# Tuning a minibinder against a ferroxidase

The target was a ferroxidase, a type of enzyme that oxidizes ferrous iron, and the sequence used may represent just one domain of it. The binding site spanned a helical surface and an adjoining loop, with hydrophobic side chains lying among charged ones.

Target sequence: MIPLATREEIIRVLNDDLKGEIEAILTYVKHFAVIKECEISRETEEISLDEMRHVEWLASAVVDLGGEPAIDHMPLNFGGNTVQDMLRRDVELEKGAVKQYEEHIFAIDDPKLKKLLTKIKFEEEEHLSDFSEMLEEIS

Starting binder, 66 residues: MMTLDEAYKELDKAVKLFKGKDKSEGMKSFSKIIKAAYKEAEKDDEKLKEFEERFKKALEKIYFKR

All structures and binding outcomes here were computed, and none was measured.

In the starting model, the binder's second helix laid Met27, Phe30 and Ile34 against target Met52 and Val29, while binder Lys23 formed a salt bridge with target Glu56. The third helix and the tail after it reached the target's loop around Ile71. A script chose the substitutions, always in the binder, and applied each set to the best design so far, called the template.

## Design 1: Lys23Glu, Glu52Lys and Phe64Tyr

One would expect the Lys23Glu, Glu52Lys and Phe64Tyr variant to bind more weakly than the starting template. It could not be placed reliably on the target. Binder Lys23 had paired with target Glu56, so a glutamate there may have turned attraction into repulsion. But binder Glu52 had also grazed target Leu76, and binder Phe64 had rested on the target's loop, so the cause remained open.

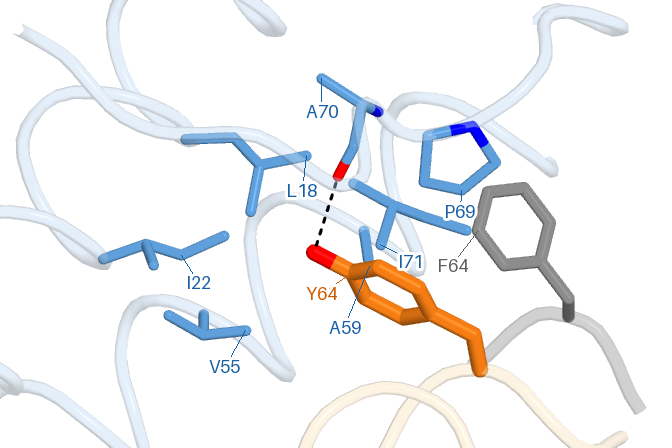
Phe64Tyr near target Val55, Pro69 and Ile71, with the old side chain in gray, the new one in orange and target residues in blue. These views use one predicted model apiece and draw its polar contacts as dashes; only those that persist from model to model count as bonds in the text.

## Design 2: Lys56Asn, Leu59Lys and Glu60Phe

Built from the same template, the Lys56Asn, Leu59Lys and Glu60Phe variant was predicted to be the weaker binder. No dependable binding geometry emerged. All three original residues had touched target Ile71, and binder Leu59 had also met target Ile22. Burying a lysine between two isoleucines would be costly, making Leu59Lys a plausible but unproven culprit.

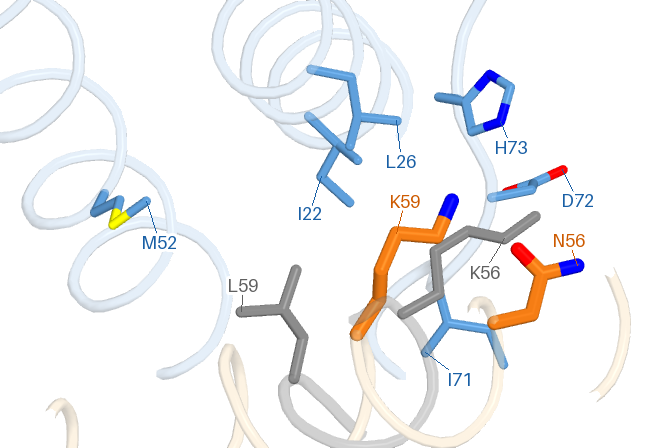
Leu59Lys and Lys56Asn beside target Ile22, Ile71 and His73.

## Design 3: Lys39Ile and Glu60Asp

In a word, the prediction for Lys39Ile with Glu60Asp was neutral. Binder Lys39 had only brushed target Ala33, and isoleucine found no lasting partner. The shorter aspartate at binder position 60 kept just a faint touch on target Ile71. Neither original contact seemed to bear much load, and the template stayed.

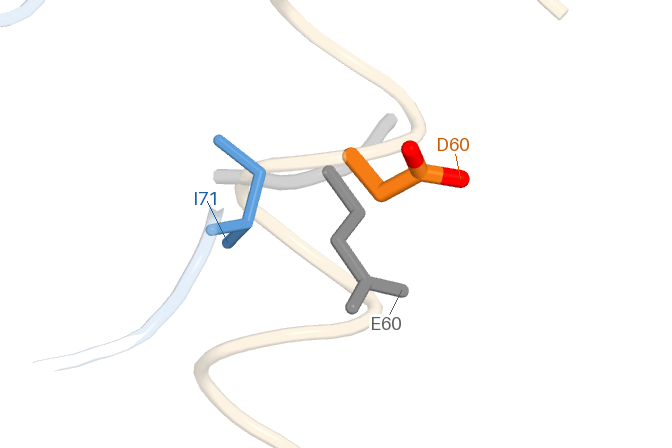
Glu60Asp next to target Ile71.

## Design 4: Tyr63Met

The computed outcome of Tyr63Met was a complex about as stable as the template's. Tyrosine had covered target Val55, Glu56 and Ala59, whereas methionine reached only Val55. The binder shifted, losing its Lys23 salt bridge to target Glu56 and its Met27 contact with target Arg53. The contacts did not explain why these losses cost so little. The substitution was not kept.

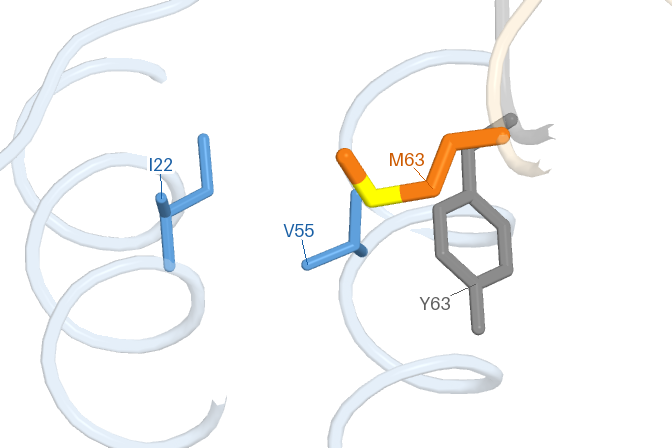
Tyr63Met near target Ile22 and Val55, with the old binder laid onto the new pose.

## Design 5: Glu60Asn

Following Glu60Asn, the binder was predicted to hold the target about as strongly as before. Asparagine gave up glutamate's contact with target Ile71, while binder Tyr63 gained a hydrogen bond to the backbone of target Met52. Position 60 again looked tolerant, and the template was unchanged.

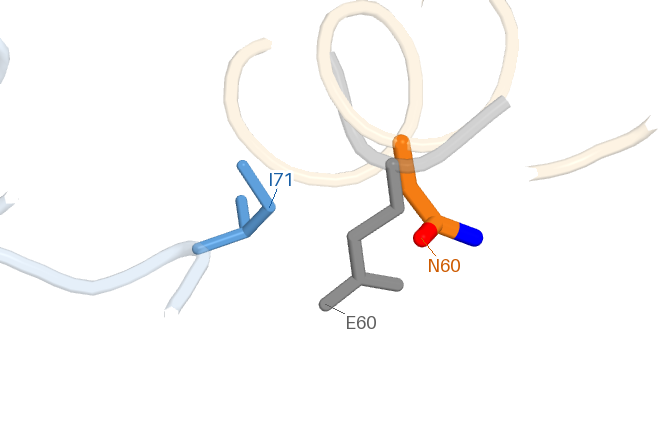
Glu60Asn alongside target Ile71.

## Design 6: Tyr63Trp

Tyr63Trp appeared inconsequential for modelled binding. Tryptophan kept tyrosine's contacts with target Val55, Glu56 and Ala59 and extended to target Ile71. Together with the methionine result, this suggested that the patch accepted various large, mostly nonpolar side chains without rewarding extra coverage. Tyrosine stayed.

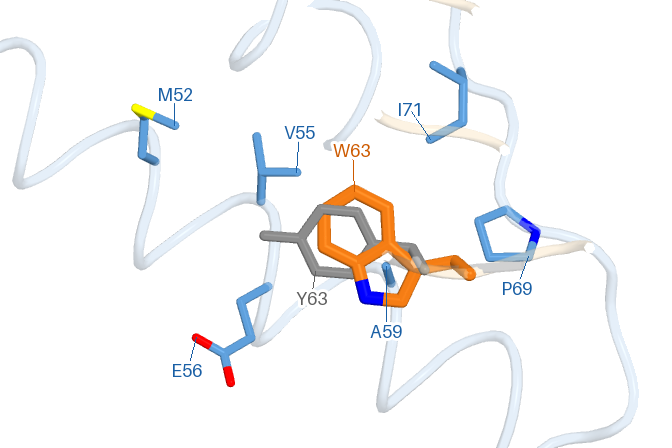
Tyr63Trp against target Val55, Glu56, Ala59 and Ile71.

## Design 7: Phe55Tyr, Lys56Tyr and Tyr63His

Phe55Tyr, Lys56Tyr and Tyr63His together would be expected to weaken binding relative to the template. The variant had no trustworthy position on the target, leaving no new contacts to read. Binder Phe55 had leaned on target Leu26, binder Lys56 on target Ile71 and His73, and binder Tyr63 on the patch around target Val55. Added polarity or crowding could have been responsible, and the set was dropped.

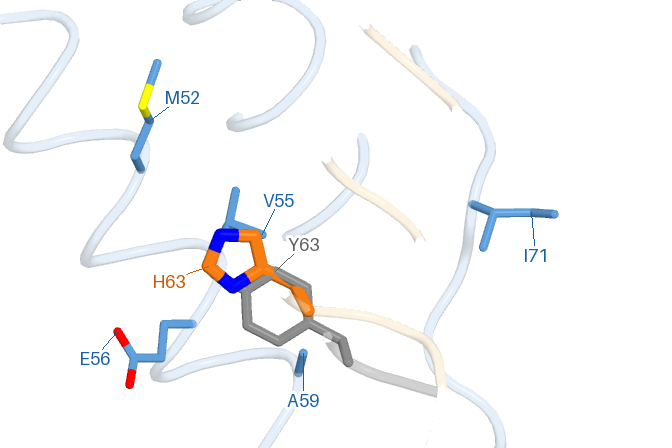
Tyr63His near target Val55, Glu56 and Ala59.

## Design 8: Leu48Glu

The Leu48Glu variant, built from the starting template, was predicted to be a far stronger binder. Leucine had made no consistent contact with the target, but glutamate formed a salt bridge with target Lys30.

The binder also shifted. Its Lys56 gained a hydrogen bond to target His73, its Ile34 reached target Phe32 and its Leu59 reached target Ile25, while some packing by binder Lys23, Met27 and Phe55 was lost. The new charge pair probably helped anchor this arrangement. This design became the template.

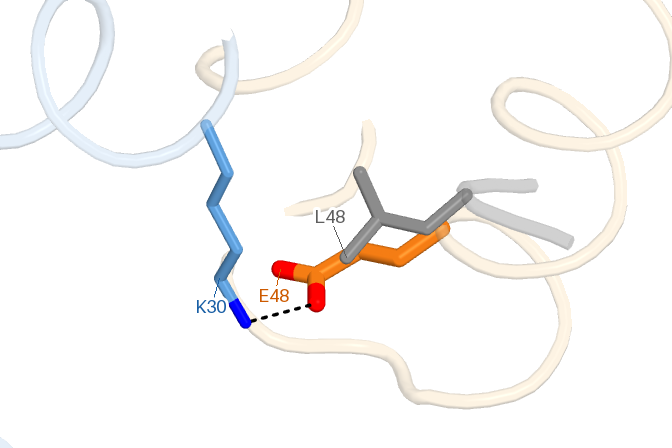
Leu48Glu beside target Lys30.

## Design 9: Glu52Ile and Phe64Ile

Neutral was the word for the predicted effect of Glu52Ile plus Phe64Ile. At binder position 52, isoleucine settled against target Leu26 and Leu76, which glutamate had only skimmed. At position 64, isoleucine kept target Val55, Ala59, Pro69 and Ile71 but lost Leu18 and Ala70. Binder Lys56 also let go of target Ile71. Gains and losses may have cancelled, and the pair was not adopted.

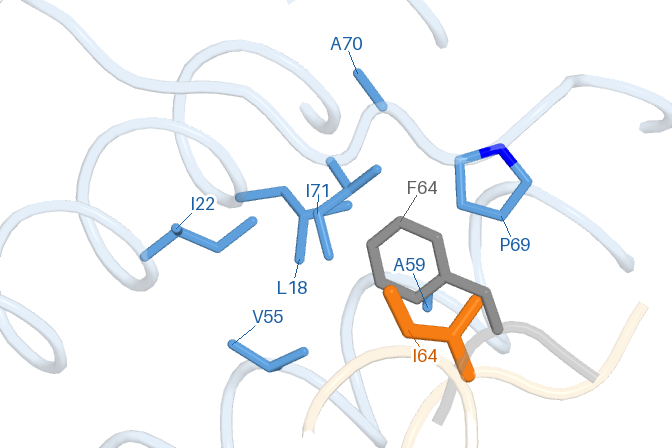
Phe64Ile among target Val55, Ala59, Pro69 and Ile71.

## Design 10: Ser31Val and Ile34Leu

Ser31Val with Ile34Leu was predicted to stabilize the complex. Binder Ser31 had hydrogen-bonded to target Glu45, whereas valine nestled among target Val29, Phe32 and Leu49. At binder position 34, leucine kept target Val29 and exchanged Phe32 for Leu26.

The binder moved again, bringing its Phe18 and Lys23 against target Glu56 and its Met27 back to target Arg53, at the expense of some other packing. Filling a hydrophobic patch may have been worth more than serine's hydrogen bond, though neither substitution was tested alone. Both entered the template.

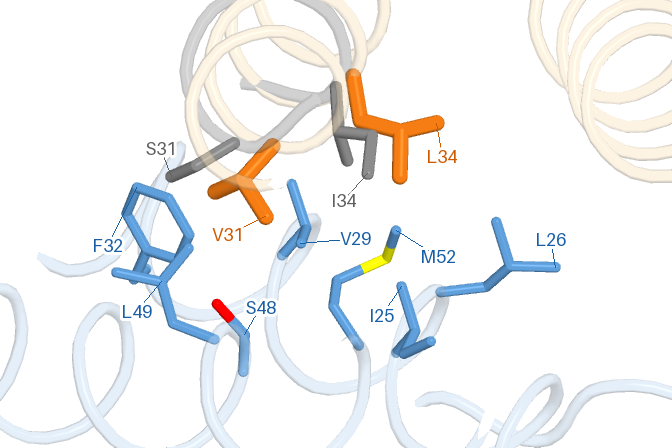
Ser31Val and Ile34Leu near target Leu26, Val29, Phe32 and Leu49, with the old binder laid onto the new pose.

## Design 11: Lys39Met

After Lys39Met, computed binding was about as strong as before. Lysine had rested against target Ala33 in this template, and methionine made only glancing contact with it. As in design 3, position 39 seemed too peripheral for a hydrophobic side chain to pay off, so lysine remained.

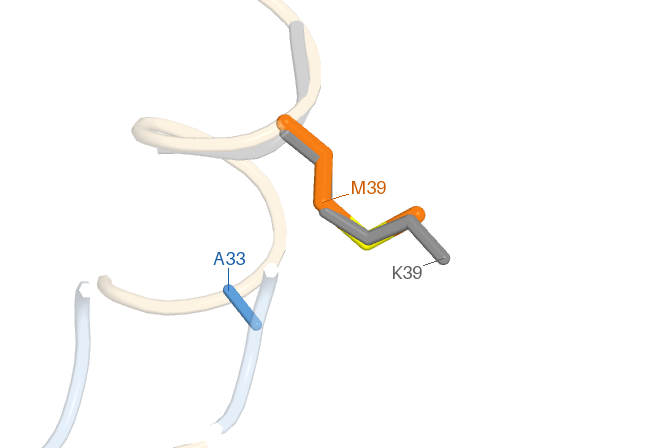
Lys39Met next to target Ala33.

## Design 12: Met27Glu, Val31Ser and Glu48Leu

Met27Glu, Val31Ser and Glu48Leu together appeared highly detrimental to predicted binding. Binder Glu27 made a salt bridge with target Arg53 but gave up methionine's packing against target Met52, Arg53 and Glu56. Binder Ser31 left the hydrophobic patch for target Glu45, binder Leu48 lost the bridge to target Lys30, and the binder shifted.

Undoing Leu48Glu probably contributed, given its effect alone in design 8. Whatever the new salt bridge was worth, it did not offset the losses, and the template stood.

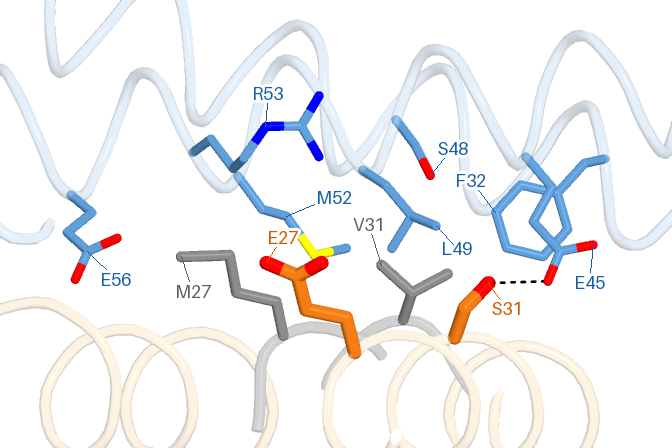
Val31Ser and Met27Glu near target Phe32, Glu45, Leu49, Met52 and Arg53.

## Design 13: Phe64Tyr

One would expect the Phe64Tyr variant to bind about as tightly as the template. Phenylalanine had lain against target Glu68, while tyrosine met target Val63 and Pro69. Nearby contacts were reshuffled: binder Lys56, for example, lost a salt bridge to target Asp72 but reached target Ile22. This hinted that Phe64Tyr was not the main problem in design 1, although the template differed. It was not carried forward.

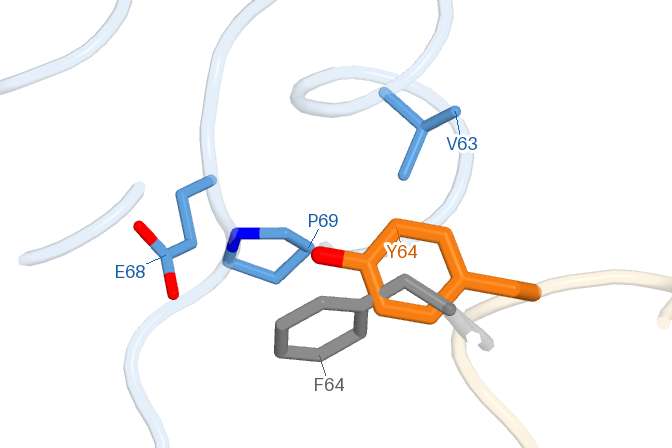
Phe64Tyr near target Val63, Glu68 and Pro69, with the old binder laid onto the new pose.

## Design 14: Glu52Tyr

Made from the same template, the Glu52Tyr variant was a far weaker binder in the model. Glutamate had touched target Leu26, and tyrosine added target Leu76 and Phe78. Elsewhere, however, binder Phe18 and Met27 lost target Glu56, and binder Leu34 lost target Leu26.

The bulky ring may have disturbed the seating of the whole binder. Losing the charge seemed a less likely explanation, since isoleucine had been tolerated here alongside Phe64Ile. Glutamate stayed.

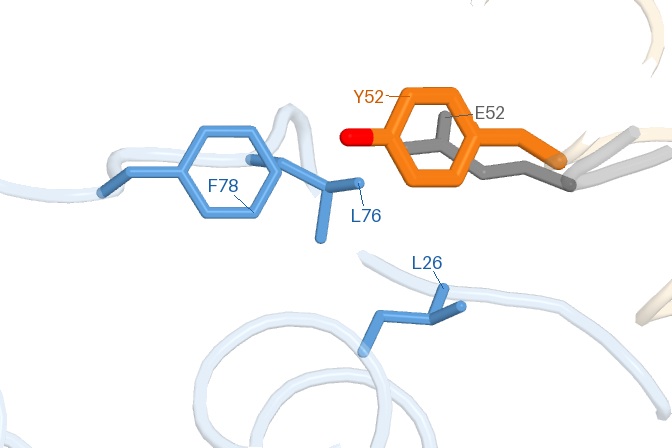
Glu52Tyr against target Leu26, Leu76 and Phe78.

## Design 15: Phe18Tyr, Lys56Leu and Phe64Ile

The one-word forecast for Phe18Tyr, Lys56Leu and Phe64Ile was better. Binder Tyr18 hydrogen-bonded to target Glu56, which phenylalanine had merely lain against. Binder Leu56 gave up lysine's salt bridge to target Asp72 and hydrogen bond to target His73, but fitted against both residues and target Ile71. Binder Ile64 kept target Glu68 and added Ile71.

Binder Leu59 also gained target Ile22, and binder Tyr63 gained target Val55 and Ile71. A snugger hydrophobic cluster and the new hydrogen bond could each have helped. All three substitutions joined the template.

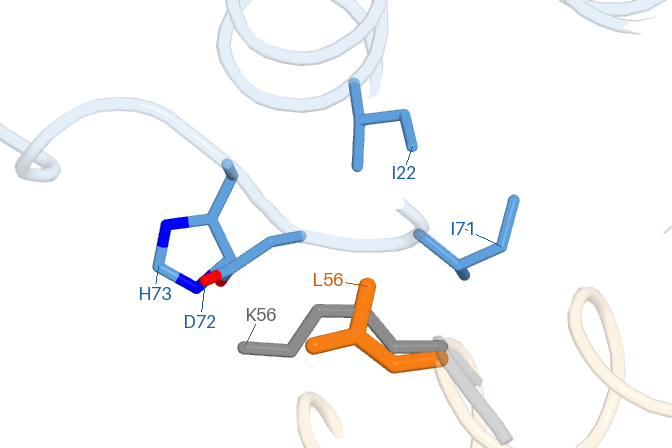
Lys56Leu beside target Ile22, Ile71, Asp72 and His73.

## Design 16: Met27Leu, Lys28Glu and Lys39Glu

The modelled outcome of Met27Leu, Lys28Glu and Lys39Glu was a less stable complex. Binder Leu27 kept target Met52 and Arg53 and added Leu49. The new glutamates touched what the lysines had, target Leu49 from position 28 and, faintly, target Ala33 from position 39. Binder Val31, however, lost target Val29. That loss could have mattered, as could the added negative charge facing an acidic target. The set was discarded.

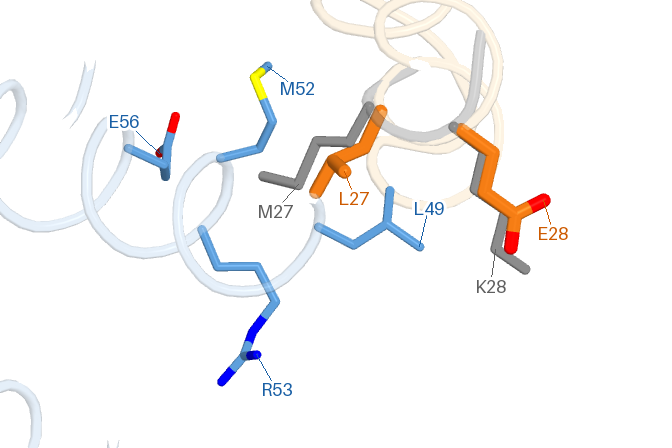
Met27Leu and Lys28Glu near target Leu49, Met52 and Arg53.

## Design 17: Met27Leu, Glu60Lys and Tyr63Phe

Following Met27Leu, Glu60Lys and Tyr63Phe, the binder was predicted to bind more weakly. All three positions kept their packing partners, but binder Phe63 lacked the hydroxyl that had hydrogen-bonded to target Glu56. Binder Val31 again lost target Val29, as in the other Met27Leu design. Branched leucine may have seated the second helix less well than flexible methionine, although it was never tested alone. The template stayed.

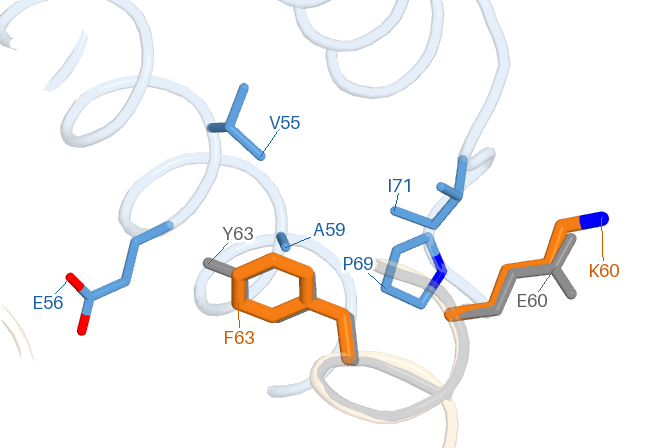
Tyr63Phe and Glu60Lys near target Val55, Glu56, Ala59 and Ile71.

## The best design

Design 15 was the best overall, with a confidently modelled interface and far stronger predicted binding than the start. It carried Phe18Tyr, Ser31Val, Ile34Leu, Leu48Glu, Lys56Leu and Phe64Ile.

Final sequence: MMTLDEAYKELDKAVKLYKGKDKSEGMKSFVKILKAAYKEAEKDDEKEKEFEERFLKALEKIYIKR

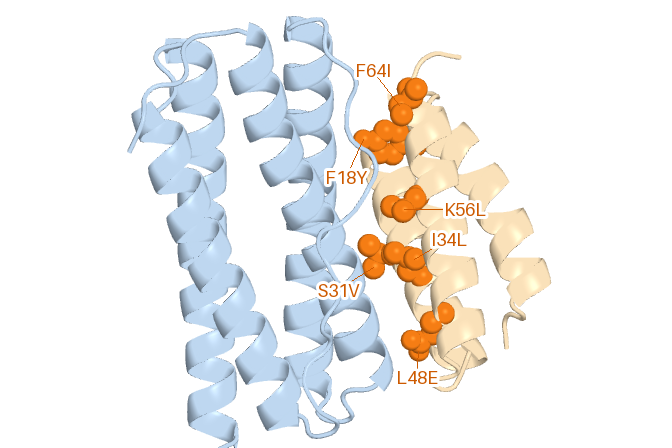
The final complex, with the target in pale blue, the binder in pale orange and side chains that differ from the start as orange spheres.

## What this target wants

The predictions most clearly favored glutamate at binder position 48, facing target Lys30. Around it, they favored a hydrophobic core. Binder Met27 and Phe30 covered target Met52, binder Val31 and Leu34 filled the patch around target Val29, and binder Phe55 lay on target Ile25 and Leu26. Aliphatic side chains at binder positions 56, 59 and 64 gathered around target Ile71. Target Glu56 was met by binder Lys23 and the hydroxyls of binder Tyr18 and Tyr63. These preferences were less certain, resting on grouped substitutions or modelled contacts.

Binder positions 39 and 60 tolerated several changes, and position 63 accepted methionine or tryptophan in the starting template. The clearest thing to avoid was tyrosine at binder position 52. Grouped results also cautioned against replacing binder Met27, reversing the charge of binder Lys23 or putting lysine at position 59. Touching more of the target was not enough: the predictions favored side chains that suited their local partners while keeping the binder well seated.